Redesigning a minibinder against aminodeoxychorismate/anthranilate synthase component II

The target is aminodeoxychorismate/anthranilate synthase component II from a Bacteroidales bacterium.

Target sequence: MKVLLIDNNDSFTFNLLQLLRESGLCETVVIPYDEVTEQVIEKADRIIISPGPGIPDDFPNLERWILNFAAQKPFLGICLGLEAIAEAYGARLIQSGKVFHGITKSTRITAPDHPIFRGIPLNFRAGLYHSWILDEIHIPDCIEILARADDDIIMAIKHKKFNLTGLQFHPESIMTKHGSKMICNWLSE

Starting minibinder: ETNREKFQRLLRKLPNETLDWEEPETSEETLLFEEAEATMMGAGPGLSDEDFQKLVDILERLGELHPDHKALADELIETLKEYYAEQ

Predicted starting complex, target first:
Amino acid sequence: MKVLLIDNNDSFTFNLLQLLRESGLCETVVIPYDEVTEQVIEKADRIIISPGPGIPDDFPNLERWILNFAAQKPFLGICLGLEAIAEAYGARLIQSGKVFHGITKSTRITAPDHPIFRGIPLNFRAGLYHSWILDEIHIPDCIEILARADDDIIMAIKHKKFNLTGLQFHPESIMTKHGSKMICNWLSE
Amino acid sequence: ETNREKFQRLLRKLPNETLDWEEPETSEETLLFEEAEATMMGAGPGLSDEDFQKLVDILERLGELHPDHKALADELIETLKEYYAEQ
């Protein structure tokens, strides 16, 4: 199984690559955002959109790729990648005044039947590294919320029809205990 | 693998072997790991003198808290020195 990791200038891309390698479930190709083509996406079995600085508008091709390939390819979006998936389908971002990079938040699974959470405790700690969150009052009907932080920040989403999953937290963070298992669960679904 | 990448890989291993995930999120060890990761995320292509010393101090404290894993903490410090020396 071939996984394309789209690298959006992320400080932690190597940690995410390390989790993918340690799974033993895939071959991973890491390609910088500016070098990604639709032919590269077409050749991959699964797509991971890395975290990155800024907002999805700074990476306009992400929306195009998500919309063009949603029916054909599984996508996992991490942090910026969750935001790109959500915005492609009409969600909005707001800036969190209290989220600091490098903090741990308690996270509650609200959709425990989703495959990514198989064998994951309903409450777990997750590393949070982004100042932007989804605006809850503008979540489109095609998006399902899968997990929330204790302060109700949306921490995970899926598309109801297409195989698109987003995590607002970093499974590759040293503060996300079950991150490796979530990656293995996603690769195995 | 660069020295920065090796450091990040080893840093990820330490809490898997030492952190009591049943302890409160406000424990000293949790806060030290949070500060270490935040420092690495905020670092640019290089590592400032201030960030280098902060990471050394964190890793020395973690080695004190976990004497049975001090060898890994020391390896992290040595890898960090190699990364820092590249600048």
């Amino acid at each position: 199984m071939k996984v394309l990791l789209i690298d959006n200038n992320d400080s932690f891309t190597f940690n995410l690559l390390q989790l993918l390698r340690e799974s033993g479930l895939c071959e991973t190709v890491v390609i910088p955002y500016d070098e990604v083509t639709e032919q590269v996406i077409e050749k991959a079995d699964r797509i991971i959109i890395s975290p990155g600085p800024g907002i999805p508008d700074d990476f306009p091709n992400l929306e195009r790729w998500i919309l063009n390939f949603a029916a054909q390819k599984p996508f996992l979006g991490i942090c910026l990648g969750l935001e790109a998936i959500a915005e492609a389908y009409g969600a909005r971002l707001i800036q969190s005044g209290k989220v600091f990079h490098g903090i741990t938040k308690s996270t509650r699974i609200t959709a425990p039947d989703h495959p990514i959470f198989r064998g994951i405790p309903l409450n777990f700690r997750a590393g949070l590294y982004h100042s932007w969150i989804l605006d809850e009052i503008h979540i489109p009907d095609c998006i399902e919320i899968l997990a929330r932080a204790d302060d109700d920040i949306i921490m995970a989403i899926k598309h109801k029809k297409f195989n698109l999953t987003g995590l607002q937290f970093h499974p590759e963070s040293i503060m996300t205990k079950h991150g490796s298992k979530m990656i293995c669960n996603w690769l195995s679904e | 693998e660069t020295n920065r990448e090796k450091f990040q890989r080893l840093l990820r291993k330490l809490p898997n072997e030492t952190l009591d995930w049943e302890e409160p999120e406000t424990s000293e060890e949790t806060l030290l790991f949070e500060e270490a990761e935040a420092t690495m995320m905020g670092a640019g292509p290089g590592l400032s003198d201030e960030d280098f010393q902060k990471l050394v101090d964190i890793l020395e404290r973690l080695g004190e808290l976990h004497p049975d894993h001090k060898a890994l903490a020391d390896e992290l410090i040595e890898t960090l020195k190699e990364y820092y020396a590249e600048q």

All structures and outcomes here are computed predictions, with no experimental check.

Phe33→Ala, compared with the starting design, is predicted to preserve affinity for the target. Phe33, in the binder's second helix, lies against target Ile174 and Met175, whereas alanine only grazes Ile174. Binder Trp21 also loses touch with target Met175 and Lys177. The ring looks like an anchor but is apparently dispensable. With nothing gained, the starting sequence remains the working design.

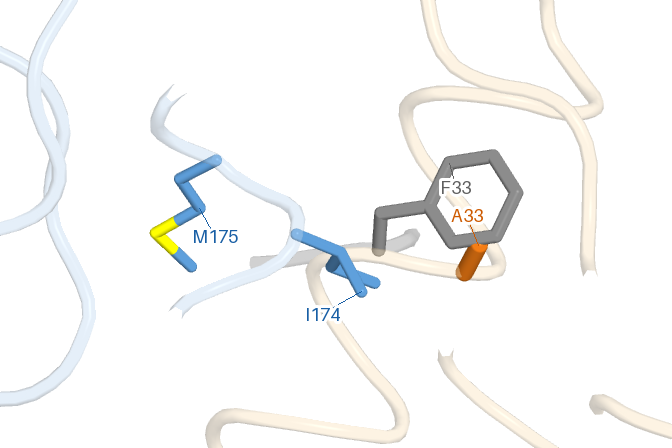
Phe33→Ala beside target Ile174 and Met175, with the old side chain gray, the new one orange and target residues blue. Only one of the repeated predictions is pictured each time, with dashes for its possible hydrogen bonds; the text goes by what most predictions agree on, which may be fewer bonds.

Glu5→Val, when placed in the working design, shifts predicted binding unfavorably. Either side chain at this first-helix position rests on target Phe14, so the local contact does not explain the loss. Farther away, binder Gln8 gains a hydrogen bond to target Asn15, while binder Trp21 and Glu25 give up some of their contacts. Glu5 stays.

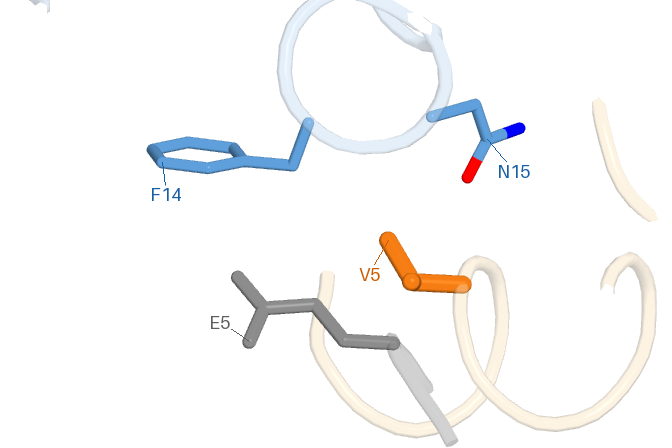
Glu5→Val with target Phe14 and Asn15.

The combination of Pro24→Ala, Glu25→Arg and Glu37→Pro in the binder greatly weakens modelled binding. The candidate cannot be placed reliably on the target, so we can only read what is removed. Glu25, in the loop between the first two helices, hydrogen-bonds to target Ser106 and lies against Arg125, which Pro24 just brushes. Glu37, in the second helix, hydrogen-bonds to target Tyr129, Ser173 and the backbone of Ile174. Proline would forfeit those bonds and could distort the helix, and a new arginine might repel target Arg125, but the effects cannot be separated.

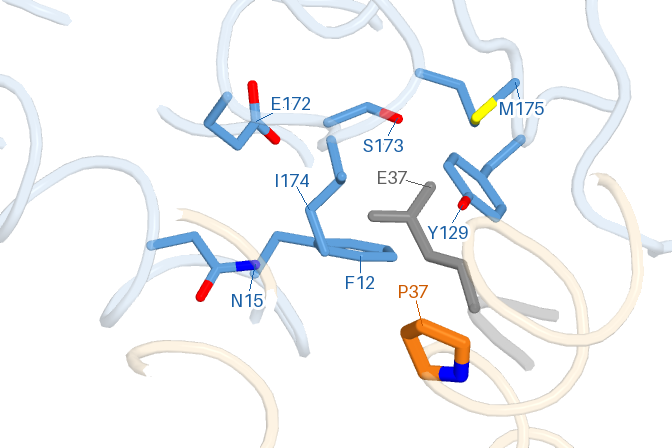
Glu37→Pro among target residues including Tyr129, Ser173 and Ile174.

With Arg12→His, Leu19→Trp and Glu37→Asn, predicted affinity is far lower than that of the working design. Again there is no trustworthy bound arrangement. Arg12, in the first helix, normally lies across target Leu19 and Ile174 and forms a salt bridge with Glu22, while the binder's own Leu19 is a loop residue at the fringe of the interface. Shortening both Arg12 and Glu37 plausibly puts their polar partners out of reach, though the bulky tryptophan could also matter. The working design is unchanged.

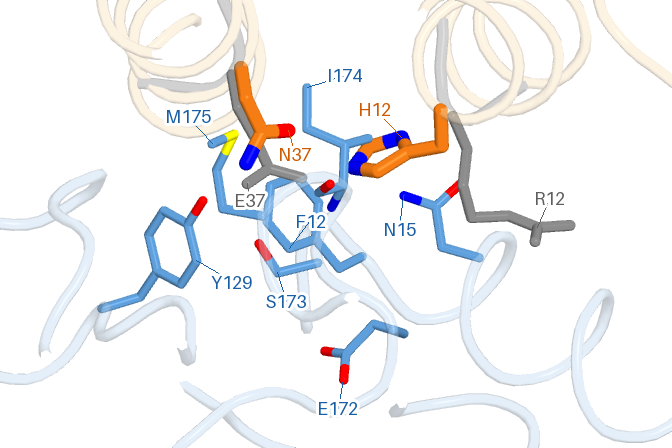
Glu37→Asn and Arg12→His, laid onto the earlier design's pose, near target Asn15, Tyr129, Ser173 and Ile174.

Pro15→Val versus the working design comes out stronger in the prediction. Proline, late in the first helix, only skims target Ile174, and valine settles against it. Binder Arg12 meanwhile trades its salt bridge with target Glu22 for a hydrogen bond to the backbone of Glu172. The likely benefit is a better hydrophobic fit between two branched side chains, although removing proline may also relax the helix. Val15 is carried forward.

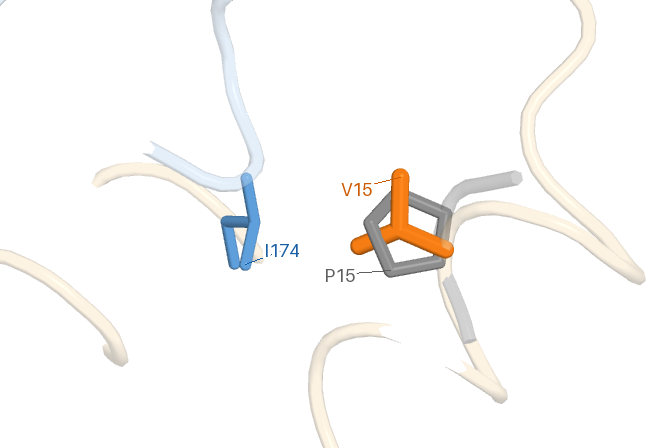
Pro15→Val next to target Ile174.

The next candidate tries Arg4→Ile, Gln8→Tyr and Ala38→Glu, and binding rises, according to the model. All three original residues make only glancing contacts. In the first helix, Ile4 now meets target Phe14, and Tyr8 lies against Phe14 and Asn15. Glu38, in the second helix, hardly reaches target Ile103, and binder Arg12 comes off target Ile174. Covering the target's phenylalanine with aliphatic and aromatic surface is a reasonable explanation, but no change is tested alone. All three enter the working design.

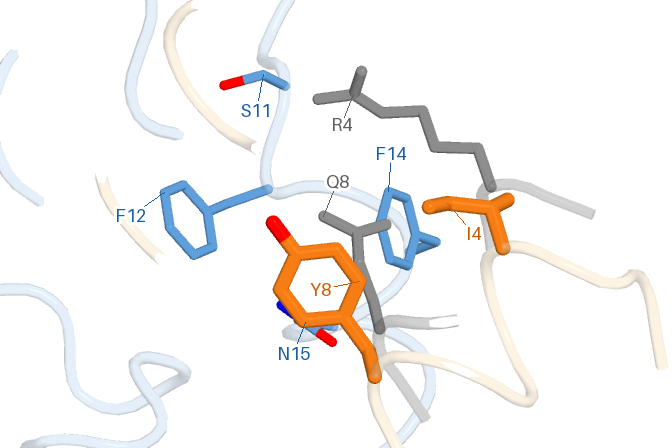
Gln8→Tyr and Arg4→Ile with target Ser11, Phe12, Phe14 and Asn15.

Together, Trp21→Glu, Glu25→Ser and Phe33→Ile are predicted to reduce affinity relative to the working design. The loop tryptophan spreads over target Arg125, Met175 and Lys177. Glutamate keeps the Lys177 contact and hydrogen-bonds to target His178 and the Arg125 backbone, but covers less of that surface. Ser25 loses the bonds to target Ser106, while Ile33 retains phenylalanine's partners. The new polar contacts seem not to repay what the loop gives up, and the candidate is dropped.

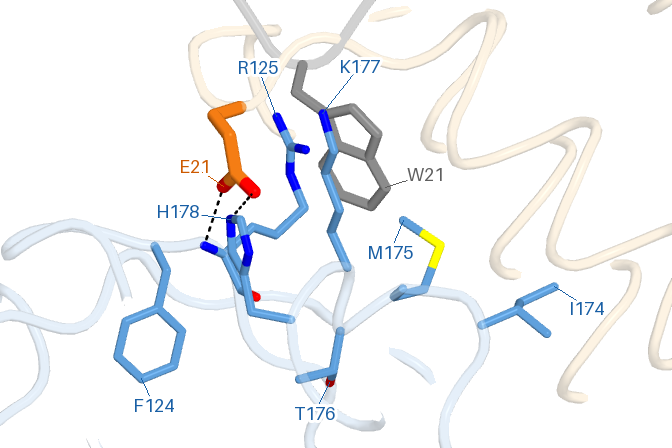
Trp21→Glu among target residues including Arg125, Met175, Lys177 and His178.

Placing Glu5→Ile, Arg12→Ile and Glu25→Gly in the working design shifts computed binding sharply for the worse. Both isoleucines find hydrophobic partners, Ile5 at target Phe14 and Ile12 at target Ile174. However, Arg12's hydrogen bond to the target Glu172 backbone is gone, and Gly25 neither bonds to target Ser106 nor covers Arg125. Glycine may also loosen the loop. Whichever change costs most, the added nonpolar contact does not compensate, and none is kept.

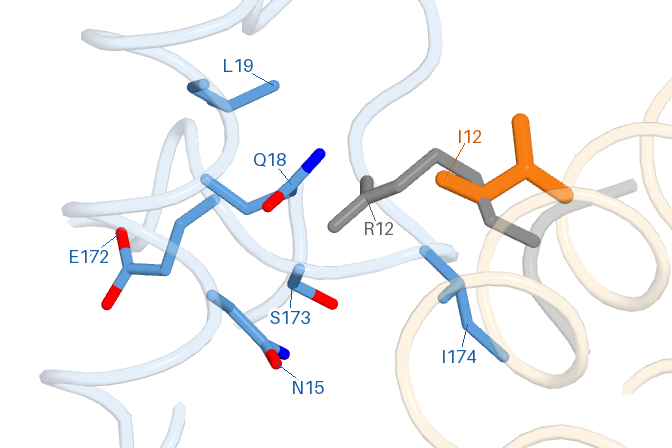
Arg12→Ile with target residues including Leu19, Glu172 and Ile174.

The loop change Pro45→Met leaves predicted binding as it is. This position follows the binder's second helix, and neither residue makes lasting contact with the target, which fits the lack of effect. The working design keeps proline.

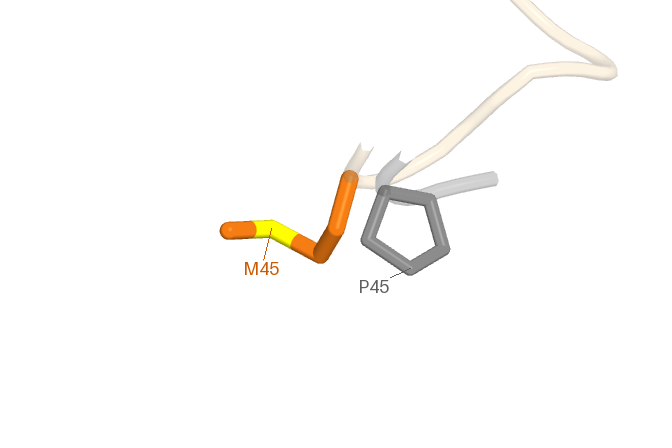
Pro45→Met, with no target residue near enough to draw.

The candidate carrying Glu25→Leu and Met41→Phe has about the same computed affinity as the working design. Leu25 gives up the hydrogen bonds to target Ser106 and lies against Thr104 and Arg125. In the second helix, Met41 contacts target Phe12 and Tyr129, whereas phenylalanine contacts Ser11, Phe12 and His101. Binder Glu34 also loses its packing against target Thr104. These could be two even trades, or a gain cancelling a loss. The pair is not adopted.

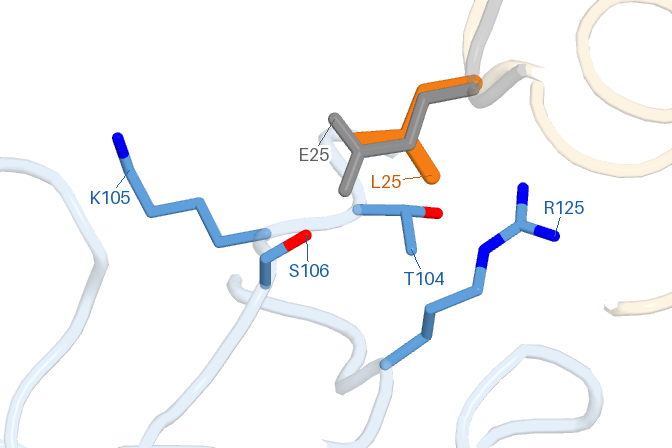
Glu25→Leu beside target Thr104, Lys105, Ser106 and Arg125.

Glu23→Asp versus the working design is modelled as equivalent. This loop side chain becomes shorter but keeps its charge, and both versions make only marginal contact with target Arg125. The working design stays as it is.

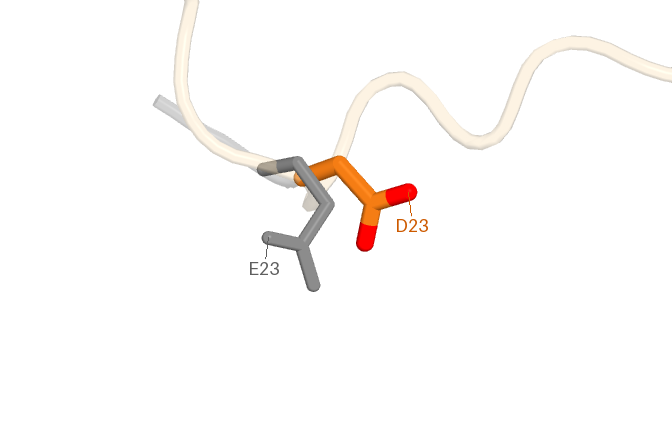
Glu23→Asp, with no target residue within drawing distance.

When Glu23→Asp and Glu25→Leu are tried together, predicted binding rises. The backbone of Asp23 now hydrogen-bonds to target Arg125, and Leu25 again rests on Thr104 and Arg125, where it can use threonine's methyl group and arginine's aliphatic stem. Since Asp23 alone is neutral, leucine helps in this background. The backbone bond appears in neither of the previous two candidates, which suggests that the changes cooperate to seat the loop against the target's strands. Both are carried forward.

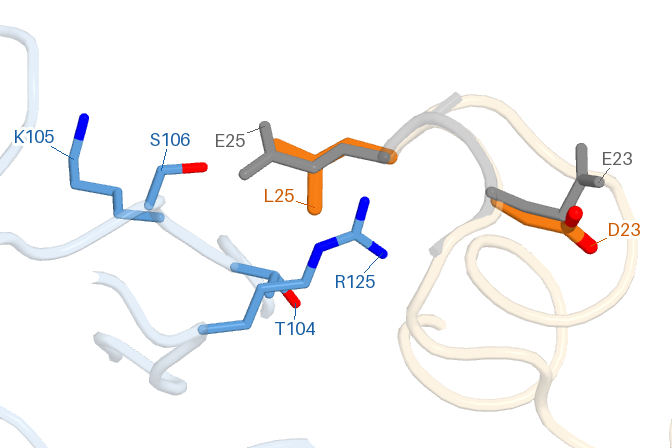
Glu25→Leu and Glu23→Asp with target Thr104, Lys105, Ser106 and Arg125.

Arg9→Phe with Glu37→Met is predicted to cut affinity far below that of the working design. Position 9, in the first helix, is peripheral with either residue. Met37 still touches target Tyr129 and Ile174 but makes none of glutamate's hydrogen bonds, and binder Phe33 slips off target Ile174. Methionine has roughly the reach of glutamate, so the missing carboxylate is the likelier cause, though Phe9 cannot be cleared. Neither is kept.

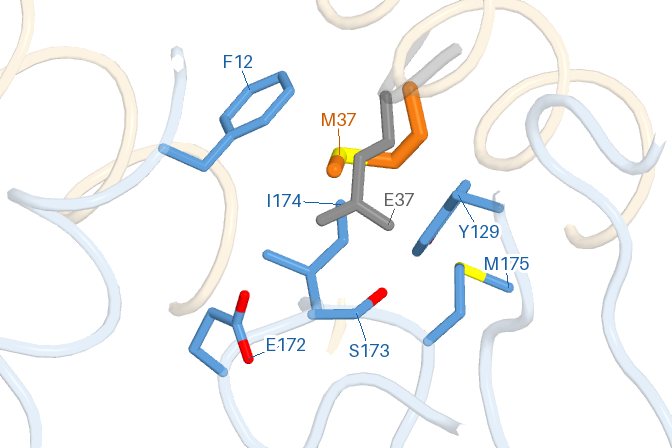
Glu37→Met among target residues including Tyr129, Ser173 and Ile174.

Glu37→Asn, placed alone in the working design, gives a large unfavorable shift in modelled binding. Asparagine keeps a hydrogen bond to target Tyr129 but loses those to Ser173 and the Ile174 backbone. Its helix neighbours suffer too, with Phe33 leaving target Ile174 and Glu34 leaving target Ile103. Here the loss belongs to one position, and polarity alone is not enough. The site probably needs a charged acceptor long enough to reach the hydroxyls and the backbone amide together. Glu37 stays.

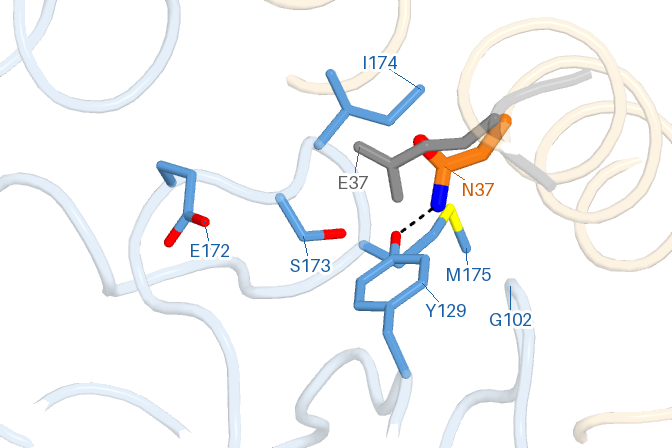
Glu37→Asn with target residues including Tyr129, Ser173, Ile174 and Met175.

The triple change Ile4→Met, Glu34→Ala and Glu37→Ser greatly weakens predicted binding. Met4 keeps target Phe14 but loses Phe12. Glu34, in the second helix, lies along the target strand from Gly102 to Thr104 and hydrogen-bonds to the backbone and side chain of Thr104, nearly all of which alanine abandons. Ser37 still bonds to target Tyr129 and Ser173 but, like asparagine, misses the Ile174 backbone. That hints at the importance of the backbone bond, although losing Glu34 may account for much of the damage. The candidate is set aside.

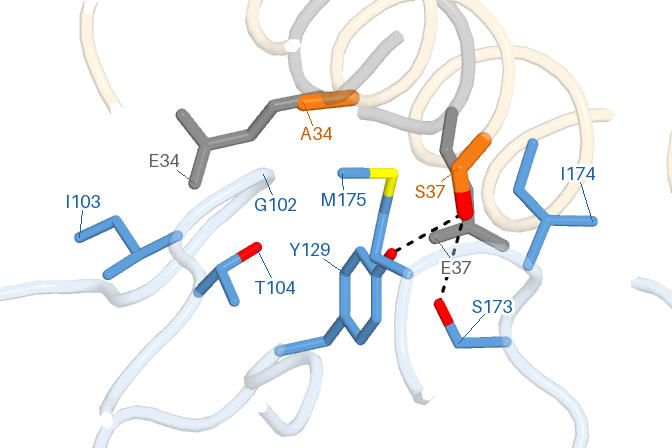
Glu37→Ser and Glu34→Ala with target residues including Thr104, Tyr129, Ser173 and Ile174.

With Thr30→Leu, Glu34→His and Glu37→Met, all in the second helix, expected affinity is far lower than the working design's. Position 30 scarcely meets the target either way. His34 bonds to the backbone of target Gly102 in place of Thr104, and Met37 occupies its site without hydrogen bonds. Binder Asp23 and Leu25 also lose their hold on target Arg125, so the two glutamates may help position the loop as well. None of these changes is retained.

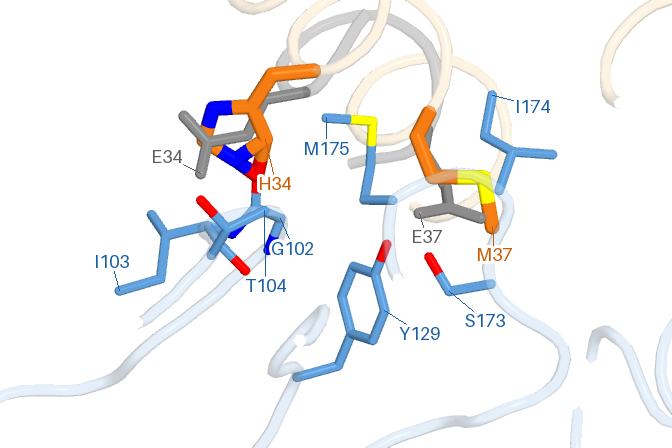
Glu37→Met and Glu34→His with target residues including Gly102, Thr104, Tyr129 and Ser173.

Ile4→Tyr, Met41→Phe and Gln53→Glu, set against the working design, give stronger predicted binding. Tyr4 has only light contact where isoleucine lay on target Phe12 and Phe14. Phe41 sits against target Phe12 and Asn15, and its backbone hydrogen-bonds to Ser11. Position 53, in the third helix, stays out of the interface. Binder Glu5 now makes a backbone hydrogen bond to target Gln18 and a salt bridge with Arg21, while Tyr8 leaves target Phe14 and Arg12 loses its bond to target Glu172. This looks like a reseating of the first helix, which cannot be credited to any one change. All three are kept.

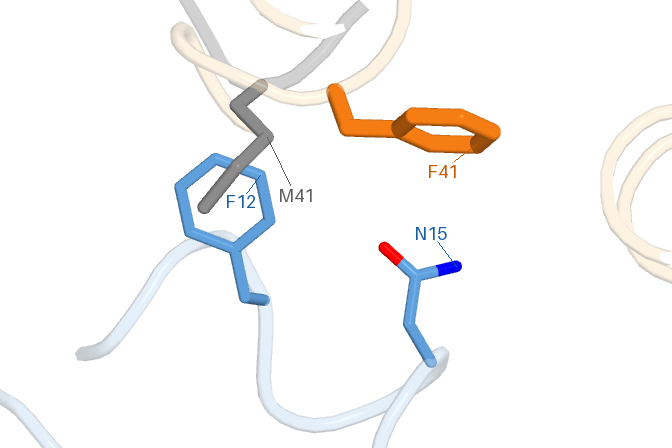
Met41→Phe beside target Phe12 and Asn15, with the old binder laid onto the new pose.

That candidate is the best design of the run. It is predicted to bind far better than the start, and its interface is modelled with confidence.

Final sequence: ETNYEKFYRLLRKLVNETLDWEDPLTSEETLLFEEAEETMFGAGPGLSDEDFEKLVDILERLGELHPDHKALADELIETLKEYYAEQ

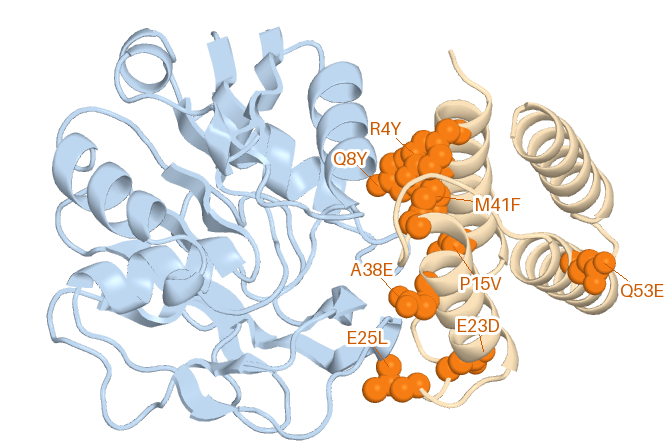
The final complex, with the target pale blue, the binder pale orange and side chains that differ from the start as orange spheres.

The predictions most clearly favor glutamate at binder position 37, bonded to target Tyr129, Ser173 and the Ile174 backbone. Every candidate that replaces it fares far worse, including the single change to asparagine. Glu34, bonded to target Thr104, also looks worth keeping, although it is only ever replaced alongside Glu37.

Around that polar anchor, they favor nonpolar cover for target Ile174, supplied by binder Tyr8, Leu11, Val15, Phe33 and the stem of Arg12. Valine at 15 helps on its own, whereas the ring at 33 is dispensable in the starting design. In the loop, the favored arrangement has Trp21 over target Arg125, Met175 and Lys177, with Asp23 and Leu25 together at Arg125. Along the target's helix, the best design uses aromatic residues at 8 and 41, and pairs binder Glu5 with target Arg21 and binder Arg12 with target Glu22, though most of that evidence comes from combined changes.

The predictions argue against shortening or neutralizing Glu37, against branched hydrophobic residues at position 5 and, less directly, against removing Arg12 or Trp21 or leaving a very small residue at 25. Exchanging a charged side chain for a hydrophobic one can pay, as Leu25 does beside Asp23, but the modelled interface favors keeping the carboxylates at 34 and 37 bonded to the target's backbone.